# Side-chain swaps in a nanobody against a bacterial peroxiredoxin

The site on this thioredoxin-dependent peroxiredoxin from Alphaproteobacteria poses a problem of mixed chemistry. A binder must accommodate a stretch rich in acids and threonines, several lysines and arginines, and a patch of leucine and tyrosine side chains.

Target: MLFFYPTDDTETCTKEACAFSEAVPEFDTRGVKLFGLSKDDLTSHGKFIRKYGLKMPLLSDESTSVINAFGSWGEKSLYGRKYMGTDRSTFIIDPQGQVRAEWRKVRIKNHVTEVLTAVTAFQA

Starting nanobody: EVKLVESGGGLVQPGGSLRLSCAASGSDFRPVLMGWYRQTPGKQRDLVADIMDDGSTNYGDSVKGRFTISRDNTKNTVYLQMNSLKPEDTAVYYCYGAFNEEDSYWGQGTQVTVSS

The predicted pose of the binder on its target:
Amino acid sequence: MLFFYPTDDTETCTKEACAFSEAVPEFDTRGVKLFGLSKDDLTSHGKFIRKYGLKMPLLSDESTSVINAFGSWGEKSLYGRKYMGTDRSTFIIDPQGQVRAEWRKVRIKNHVTEVLTAVTAFQA
Amino acid sequence: EVKLVESGGGLVQPGGSLRLSCAASGSDFRPVLMGWYRQTPGKQRDLVADIMDDGSTNYGDSVKGRFTISRDNTKNTVYLQMNSLKPEDTAVYYCYGAFNEEDSYWGQGTQVTVSS
Repeated sequence: MLFFYPTDDTETCTKEACAFSEAVPEFDTRGVKLFGLSKDDLTSHGKFIRKYGLKMPLLSDESTSVINAFGSWGEKSLYGRKYMGTDRSTFIIDPQGQVRAEWRKVRIKNHVTEVLTAVTAFQA
Repeated sequence: EVKLVESGGGLVQPGGSLRLSCAASGSDFRPVLMGWYRQTPGKQRDLVADIMDDGSTNYGDSVKGRFTISRDNTKNTVYLQMNSLKPEDTAVYYCYGAFNEEDSYWGQGTQVTVSS
């Protein structure tokens, strides 16, 4: 499983990362590896992991090439200003590299539970 | 926790200058957008100026040519140089910073008073 988030250590991104980190044992029980991904560098990721005790690896995509390839790099608006940024998204990828489920423009409320439910359904 | 800390407000005579600064602390990460709004009692907050992480700027019509916004991305700090101040510029000036569409932060405000 791969989840994309905009920025290390901001309130919403921290809530999402911590929620997935708490669920690592449940994903591990189901044979699912968790990976986070943002455009932040590895130094930033290291600080973020240490600060909150995150239990999954964070991948760095500074060029945004992977984010863009997943269709998660898009135009955003802040107070009338346009910029390019990461869409919060989550992908379940099988061992053959096929995307089995995806969530785009994710709202983090109950999101980890939704992903766990989907993973459990695939293993039925 | 992200905090915005403003400084540089105060009392100044018409035609005078002030420089406001605002530092984003509690995170090592650069906000995408930083800027300043101002508010007088009984009115809504109005854009003064903002600046993107790529250096592009935007100014409110009433401050163009008099105010200059700049930022130091290595310190996550935004500056507002206010020249040729007028009594109409009297307001509480709020710093803001946005890291993404969901995570934005406001400062507590700093009073600027331009009085003869």

Numbering is sequential along each chain and follows no antibody scheme. All structures and outcomes here are model predictions, plausible but untested by experiment. Each variant is built on, and compared with, the running best.

## 1. L33F, T57K, E101H, E102Y

These four swaps weaken the modelled interaction. The binder's CDR3 acids, Glu101 and Glu102, originally form salt bridges with target Lys76 and Arg88. Losing both charges is a plausible cause, but the variant has no reliable pose, and Phe33 or Lys57 may contribute.

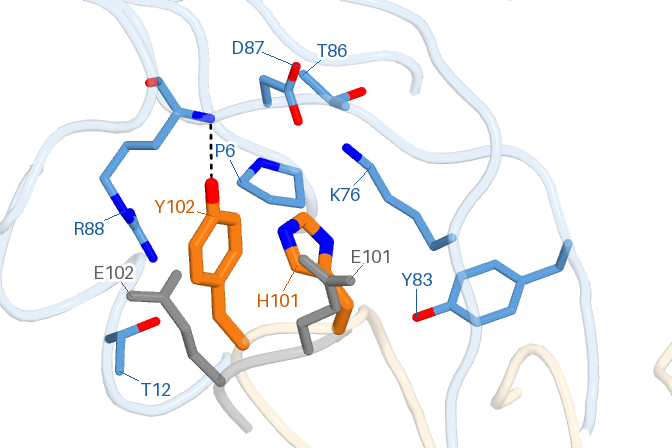
E101H and E102Y near target Lys76 and Arg88, with old side chains gray, new ones orange and target residues blue. Dashes in these pictures mark polar contacts in a single prediction; some don't hold up in repeat predictions, and the text doesn't count them.

## 2. D50E, N100Y

The pair is expected to reduce affinity sharply. In the running best, CDR2 Asp50 pairs with target Arg81, and CDR3 Asn100 rests on target Pro6. Both replacements are larger, but without a dependable pose neither can be singled out.

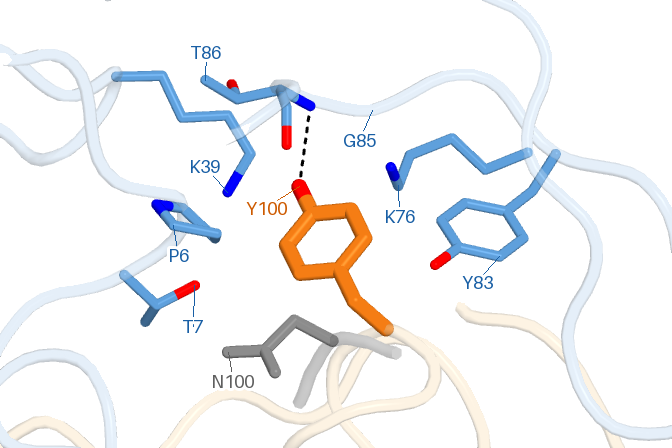
N100Y near target Pro6, Thr7 and Tyr83.

## 3. D50Y

D50Y alone is inferior by the score. Tyrosine cannot reproduce the salt bridge from binder Asp50 to target Arg81, though the model offers no trustworthy pose to show whether that is the cause.

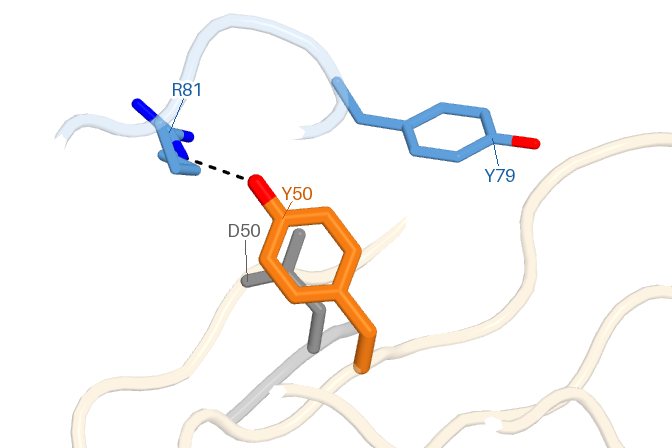
D50Y beside target Tyr79 and Arg81.

## 4. V32R, S56T, Y96L, N100L

The modelled interaction is essentially unchanged. Each new side chain keeps its predecessor's target partners: Arg32 meets Leu78 and Tyr83, Thr56 hydrogen-bonds to Arg81, Leu96 touches Tyr79, and Leu100 touches Pro6. Added packing on target Tyr79 may offset losses that include binder Asp28's salt bridge to Lys47.

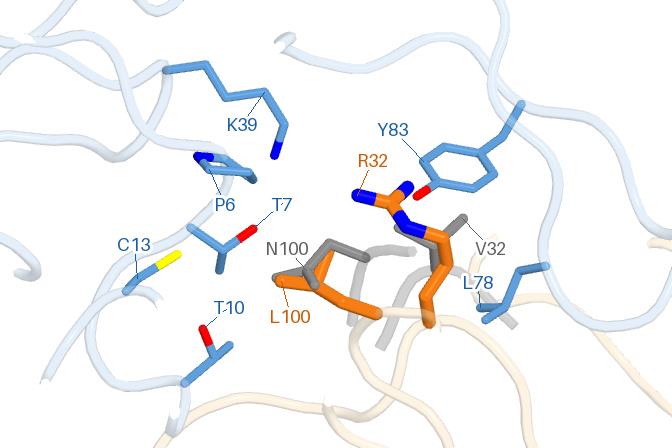
N100L and V32R with target Pro6, Leu78 and Tyr83.

## 5. D50W

With D50W, predicted affinity holds about level. Binder Trp50 gives up the salt bridge but lies against target Tyr79 and Arg81, while binder Leu33 and Ser56 each lose a contact with that arginine. Packing apparently can replace charge here, so neither bulk nor lost charge alone explains the tyrosine result.

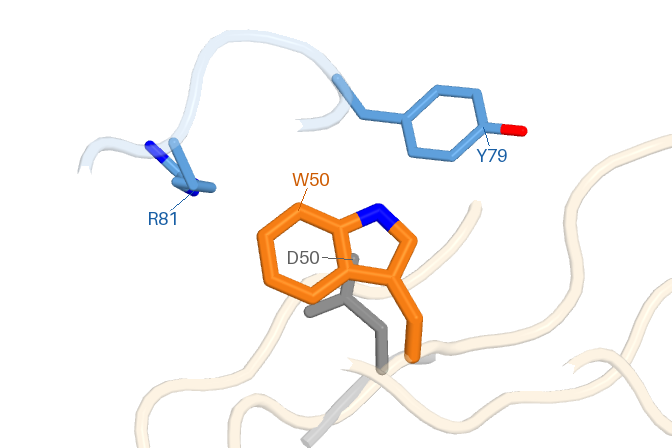
D50W beside target Tyr79 and Arg81.

## 6. D28E, E102F

The modelled interaction gets weaker, and no pose is convincing. D28E lengthens the CDR1 acid that pairs with target Lys47, while E102F removes the partner of target Arg88. Position 102 has now turned aromatic in two inferior variants, though never alone.

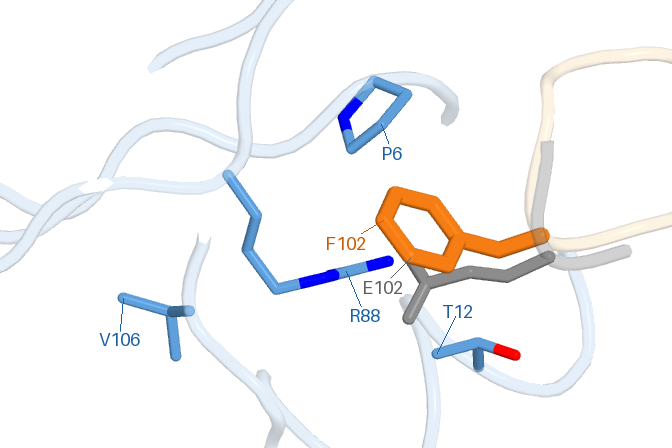
E102F near target Thr12 and Arg88.

## 7. G26K

G26K makes no clear difference to the score. CDR1 Gly26 has no lasting target contact, whereas Lys26 forms a salt bridge with Asp9. Binder Val32 meanwhile leaves target Leu78, which may cancel the gain.

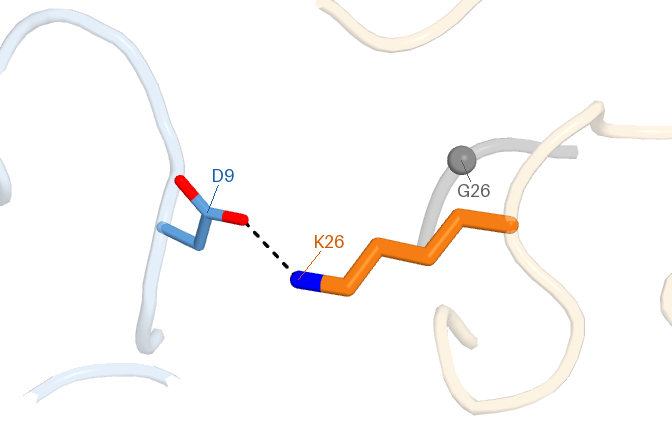
G26K near target Asp9, with the old binder laid onto the new pose.

## 8. F29S

F29S is expected to enhance affinity, and the variant becomes the running best. CDR1 Phe29 presses a nonpolar ring against target Asp8 and Asp9. Serine instead hydrogen-bonds to the Asp8 backbone and to Asp40, and binder Ser27, Asp28 and Phe99 also gain contacts. A small hydroxyl side chain probably suits this acidic surface better and lets the loop settle.

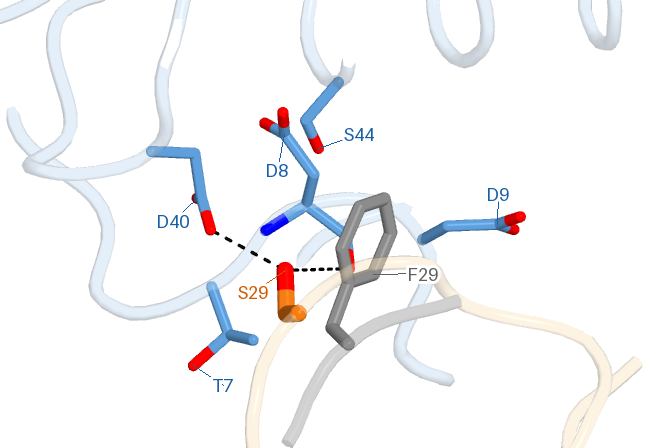
F29S among target Asp8, Asp9 and Asp40.

## 9. D28E, D103R

This variant is far inferior by the score and has no credible pose. CDR3 Asp103 ordinarily hydrogen-bonds to target Thr10 and Thr12, including the Thr12 backbone. Arginine might seem a better neighbour for target Glu11, but it cannot accept those bonds as a carboxylate does. Binder Glu28 may share responsibility.

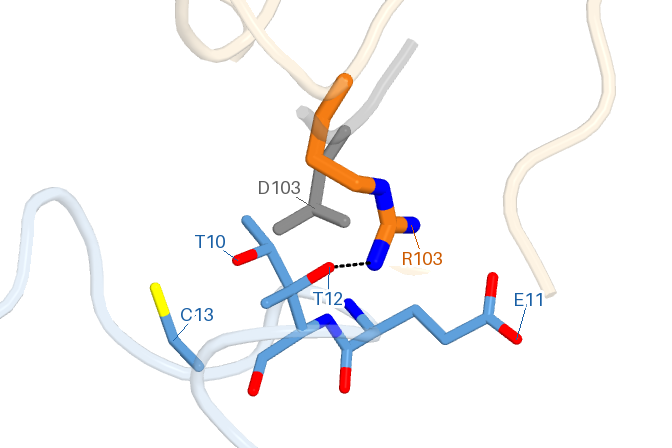
D103R beside target Thr10, Glu11 and Thr12.

## 10. D28Y, D103Y

The two tyrosines greatly weaken the modelled interaction. They remove binder Asp28's salt bridge to target Lys47 and the compact Asp103 carboxylate at Thr10 and Thr12. The model cannot place the variant with confidence, and the two effects remain entangled.

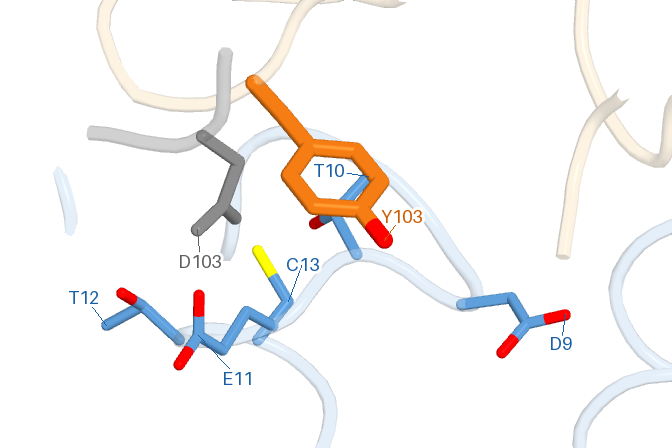
D103Y beside target Thr10, Glu11 and Thr12.

## 11. M52P, E101R, D103E, Y105R

Predicted affinity falls steeply, with no reliable pose. The swaps replace binder Met52, which covers target Arg81 and Tyr83, and Tyr105, which bonds to the Glu11 backbone. They also put a positive charge where Glu101 pairs with target Lys76, and lengthen the acid at 103. Any of these could be costly.

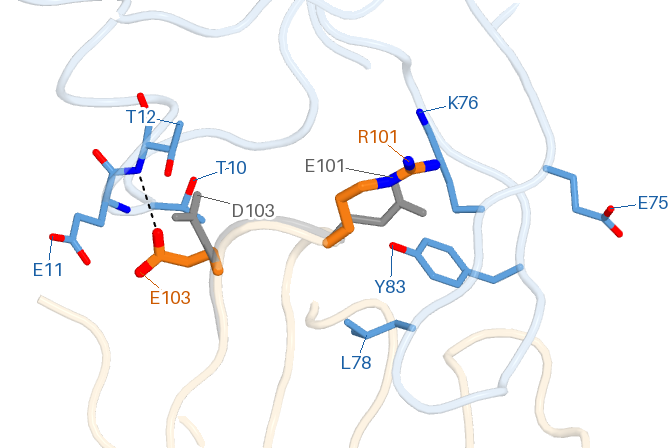
D103E and E101R with target Thr10, Thr12 and Lys76.

## 12. S27K

S27K is inferior by the score. Like serine, CDR1 Lys27 bonds to the target's Asp8 backbone and touches Asp9, and it also reaches Thr10. It forms no salt bridge, however, and binder Asp28 stops packing on target Lys47. The longer chain may unsettle the loop, though the contacts explain little.

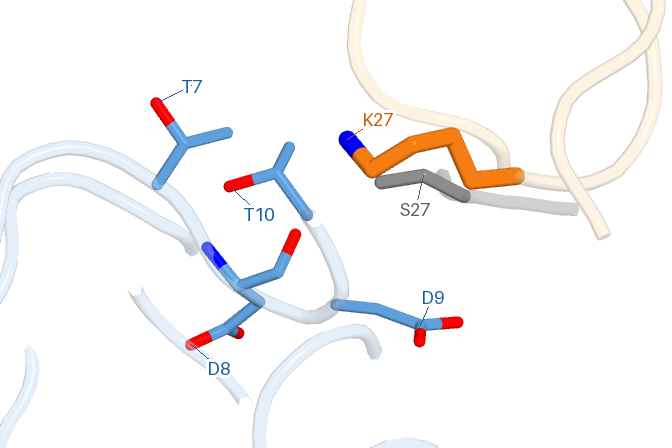
S27K near target Asp8, Asp9 and Thr10.

## 13. S29F, S104T

Together these swaps are expected to reduce affinity. Binder Phe29 sits against target Thr7, Asp8 and Ser44 without serine's hydrogen bonds, and binder Ser27, Phe99 and Asn100 lose contacts too. CDR3 Thr104 makes firmer contact with target Tyr79. The earlier single swap points to position 29 as the likely cause.

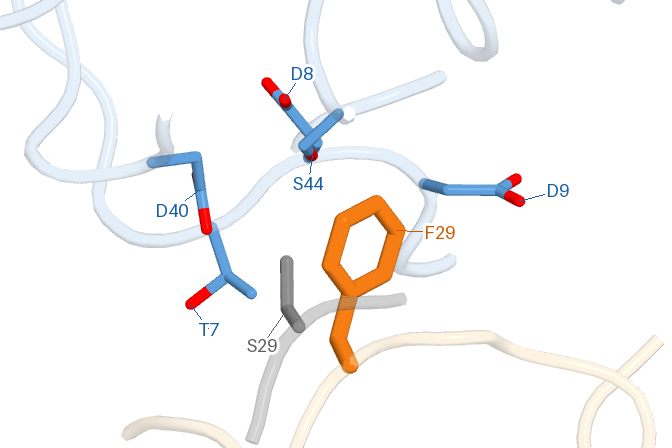
S29F among target Thr7, Asp8 and Ser44.

## 14. D28Q, E102D

The modelled interaction gets stronger, and both swaps enter the running best. Binder Gln28 trades the Lys47 salt bridge for packing on target Asp9, Ser44 and Lys47 and a hydrogen bond to the Ser44 backbone. A neutral amide may fit better between opposite charges. Binder Asp102 retains glutamate's contacts with target Thr12 and Arg88. The gain, which cannot be assigned to either swap, comes despite lost hydrogen bonds, including that from binder Ser29 to target Asp40.

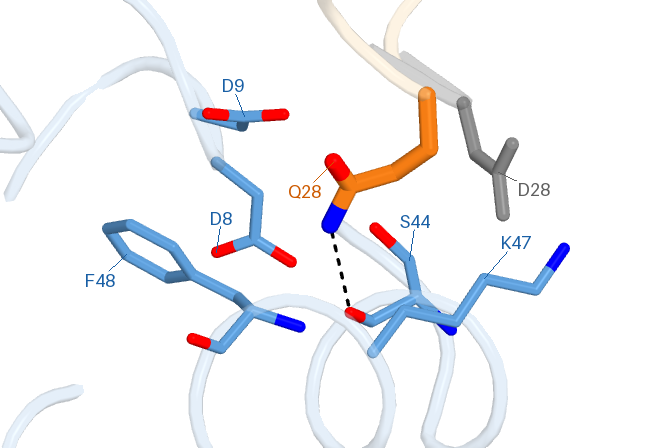
D28Q with target Asp9, Ser44 and Lys47.

## 15. L33F, D50W, D103S, Y105K

This combination ranks far lower by the score and yields no dependable pose. D50W was neutral alone in an earlier background, though it could now crowd binder Phe33 near target Arg81. The other swaps disturb the bonding of Asp103 and Tyr105 to the target's Thr10–Thr12 stretch, a recurring feature of large losses.

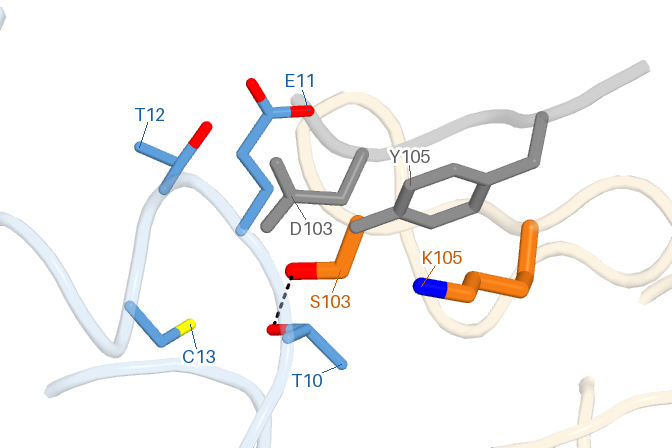
D103S and Y105K beside target Thr10, Glu11 and Thr12.

## 16. V32L, D50N, D54Y, Y96Q

The variant is superior by the score, and all four swaps carry forward. Binder Asn50 replaces the salt bridge to target Arg81 with a hydrogen bond and packing. Leu32 and Gln96 keep their predecessors' contacts with target Tyr83 and Tyr79, while the new Tyr54 only grazes target Lys82. Binder Ser104 now packs on and hydrogen-bonds to Tyr79, perhaps using room freed at position 96. No single swap can be credited.

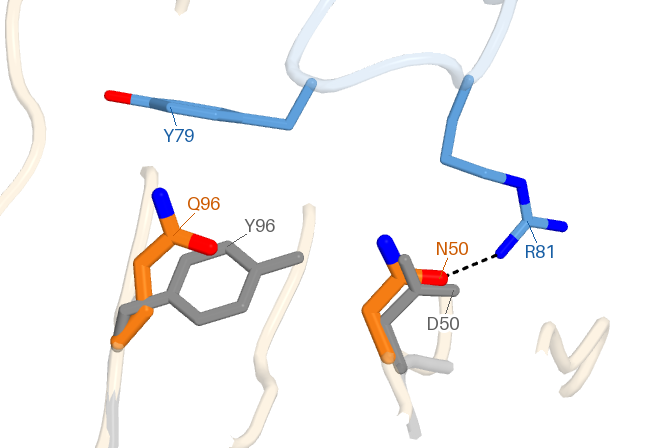
D50N and Y96Q with target Tyr79 and Arg81.

## 17. S27R

S27R is expected to reduce affinity severely. Binder Ser27 now touches target Asp9 and bonds to its backbone, whereas arginine bonds to the Asp8 backbone. Binder Gly26, Gln28 and Ser29 lose their hydrogen bonds to target Lys51, Ser44 and Asp8, respectively. As with lysine, a long side chain seems to disturb the surrounding loop.

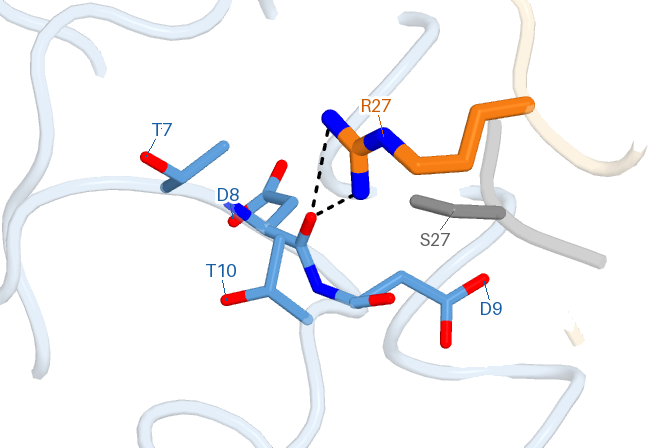
S27R near target Asp8 and Asp9.

## 18. G26S, S29T, L32F, T57G

The modelled interaction weakens. Binder Ser26 lacks glycine's backbone bond to target Lys51, Thr29 touches Thr7 instead of bonding to Asp8, and Ser27 loses Asp9. Binder Phe32 adds packing on target Leu78, and position 57 remains marginal. New contacts around target Tyr79 and Arg81 apparently fail to repay the lost CDR1 hydrogen bonds.

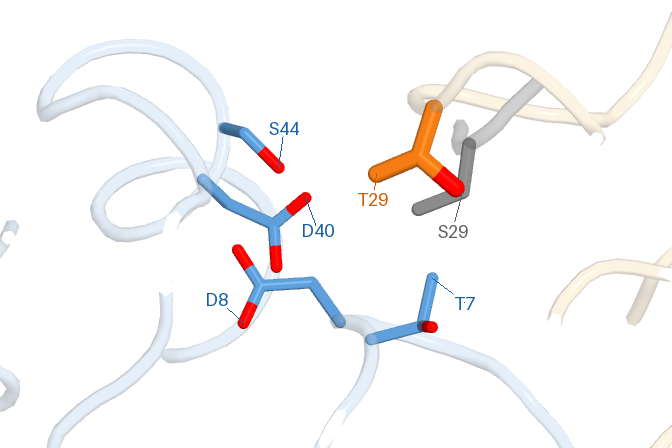
S29T near target Thr7, Asp8 and Asp40.

## 19. S27Q, M52D

By the score, this pair is greatly inferior. Binder Gln27 shifts from target Asp9 to the Asp8 backbone, and Gly26 and Gln28 lose their bonds to target Lys51 and Ser44. Binder Asp52 gains a salt bridge with target Arg81 but forfeits methionine's packing there and on Tyr83. The resemblance to S27R implicates side-chain length at 27, although M52D may contribute.

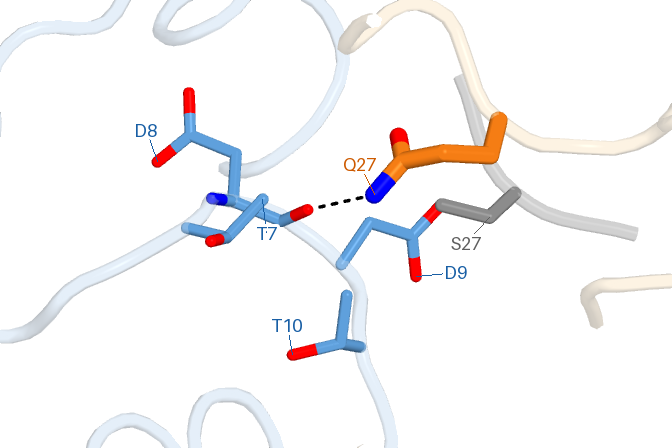
S27Q near target Asp8 and Asp9.

## What this target wants

The best design overall is variant 16, which carries D28Q, F29S, V32L, D50N, D54Y, Y96Q and E102D. Its modelled interaction is far stronger than the starting design's, and its interface is predicted with moderate confidence.

Final nanobody: EVKLVESGGGLVQPGGSLRLSCAASGSQSRPLLMGWYRQTPGKQRDLVANIMDYGSTNYGDSVKGRFTISRDNTKNTVYLQMNSLKPEDTAVYYCQGAFNEDDSYWGQGTQVTVSS

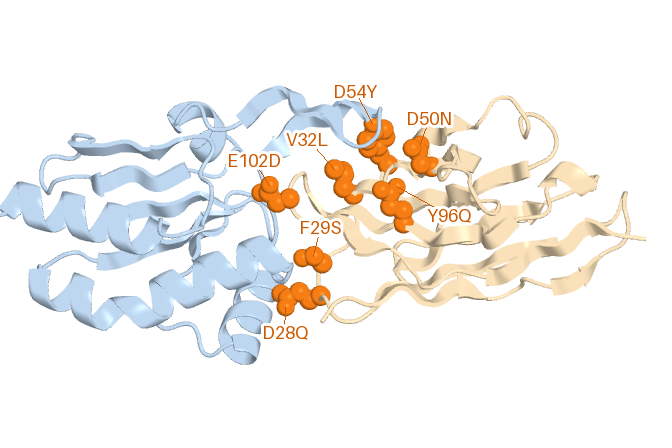
The whole final complex, with the target pale blue, the binder pale orange and side chains that differ from the start as orange spheres.

In CDR1, the predictions favor small or neutral hydrogen-bonding residues against the target's Asp8, Asp9, Ser44 and Lys47. Serine at 27 and 29 has the clearest support, with glutamine at 28 between them.

In CDR3, they favor keeping the acids: Glu101 for target Lys76, Asp102 or Glu102 for Arg88, and Asp103 for Thr10 and Thr12. Every variant that alters Asp103 ranks far lower, although none changes it alone.

The patch formed by target Leu78, Tyr79, Arg81 and Tyr83 appears more permissive. The best design packs Leu32, Leu33, Met52, Gln96 and Ala98 against it and supplies hydrogen bonds from Asn50, Ser56 and Ser104. A salt bridge to Arg81 is not required.

The predictions argue against long side chains at binder position 27, phenylalanine at 29 and removal of the CDR3 acids. They also caution against adding a charge merely because an opposite one lies nearby, since the new salt bridges from positions 26 and 52 come with no improvement.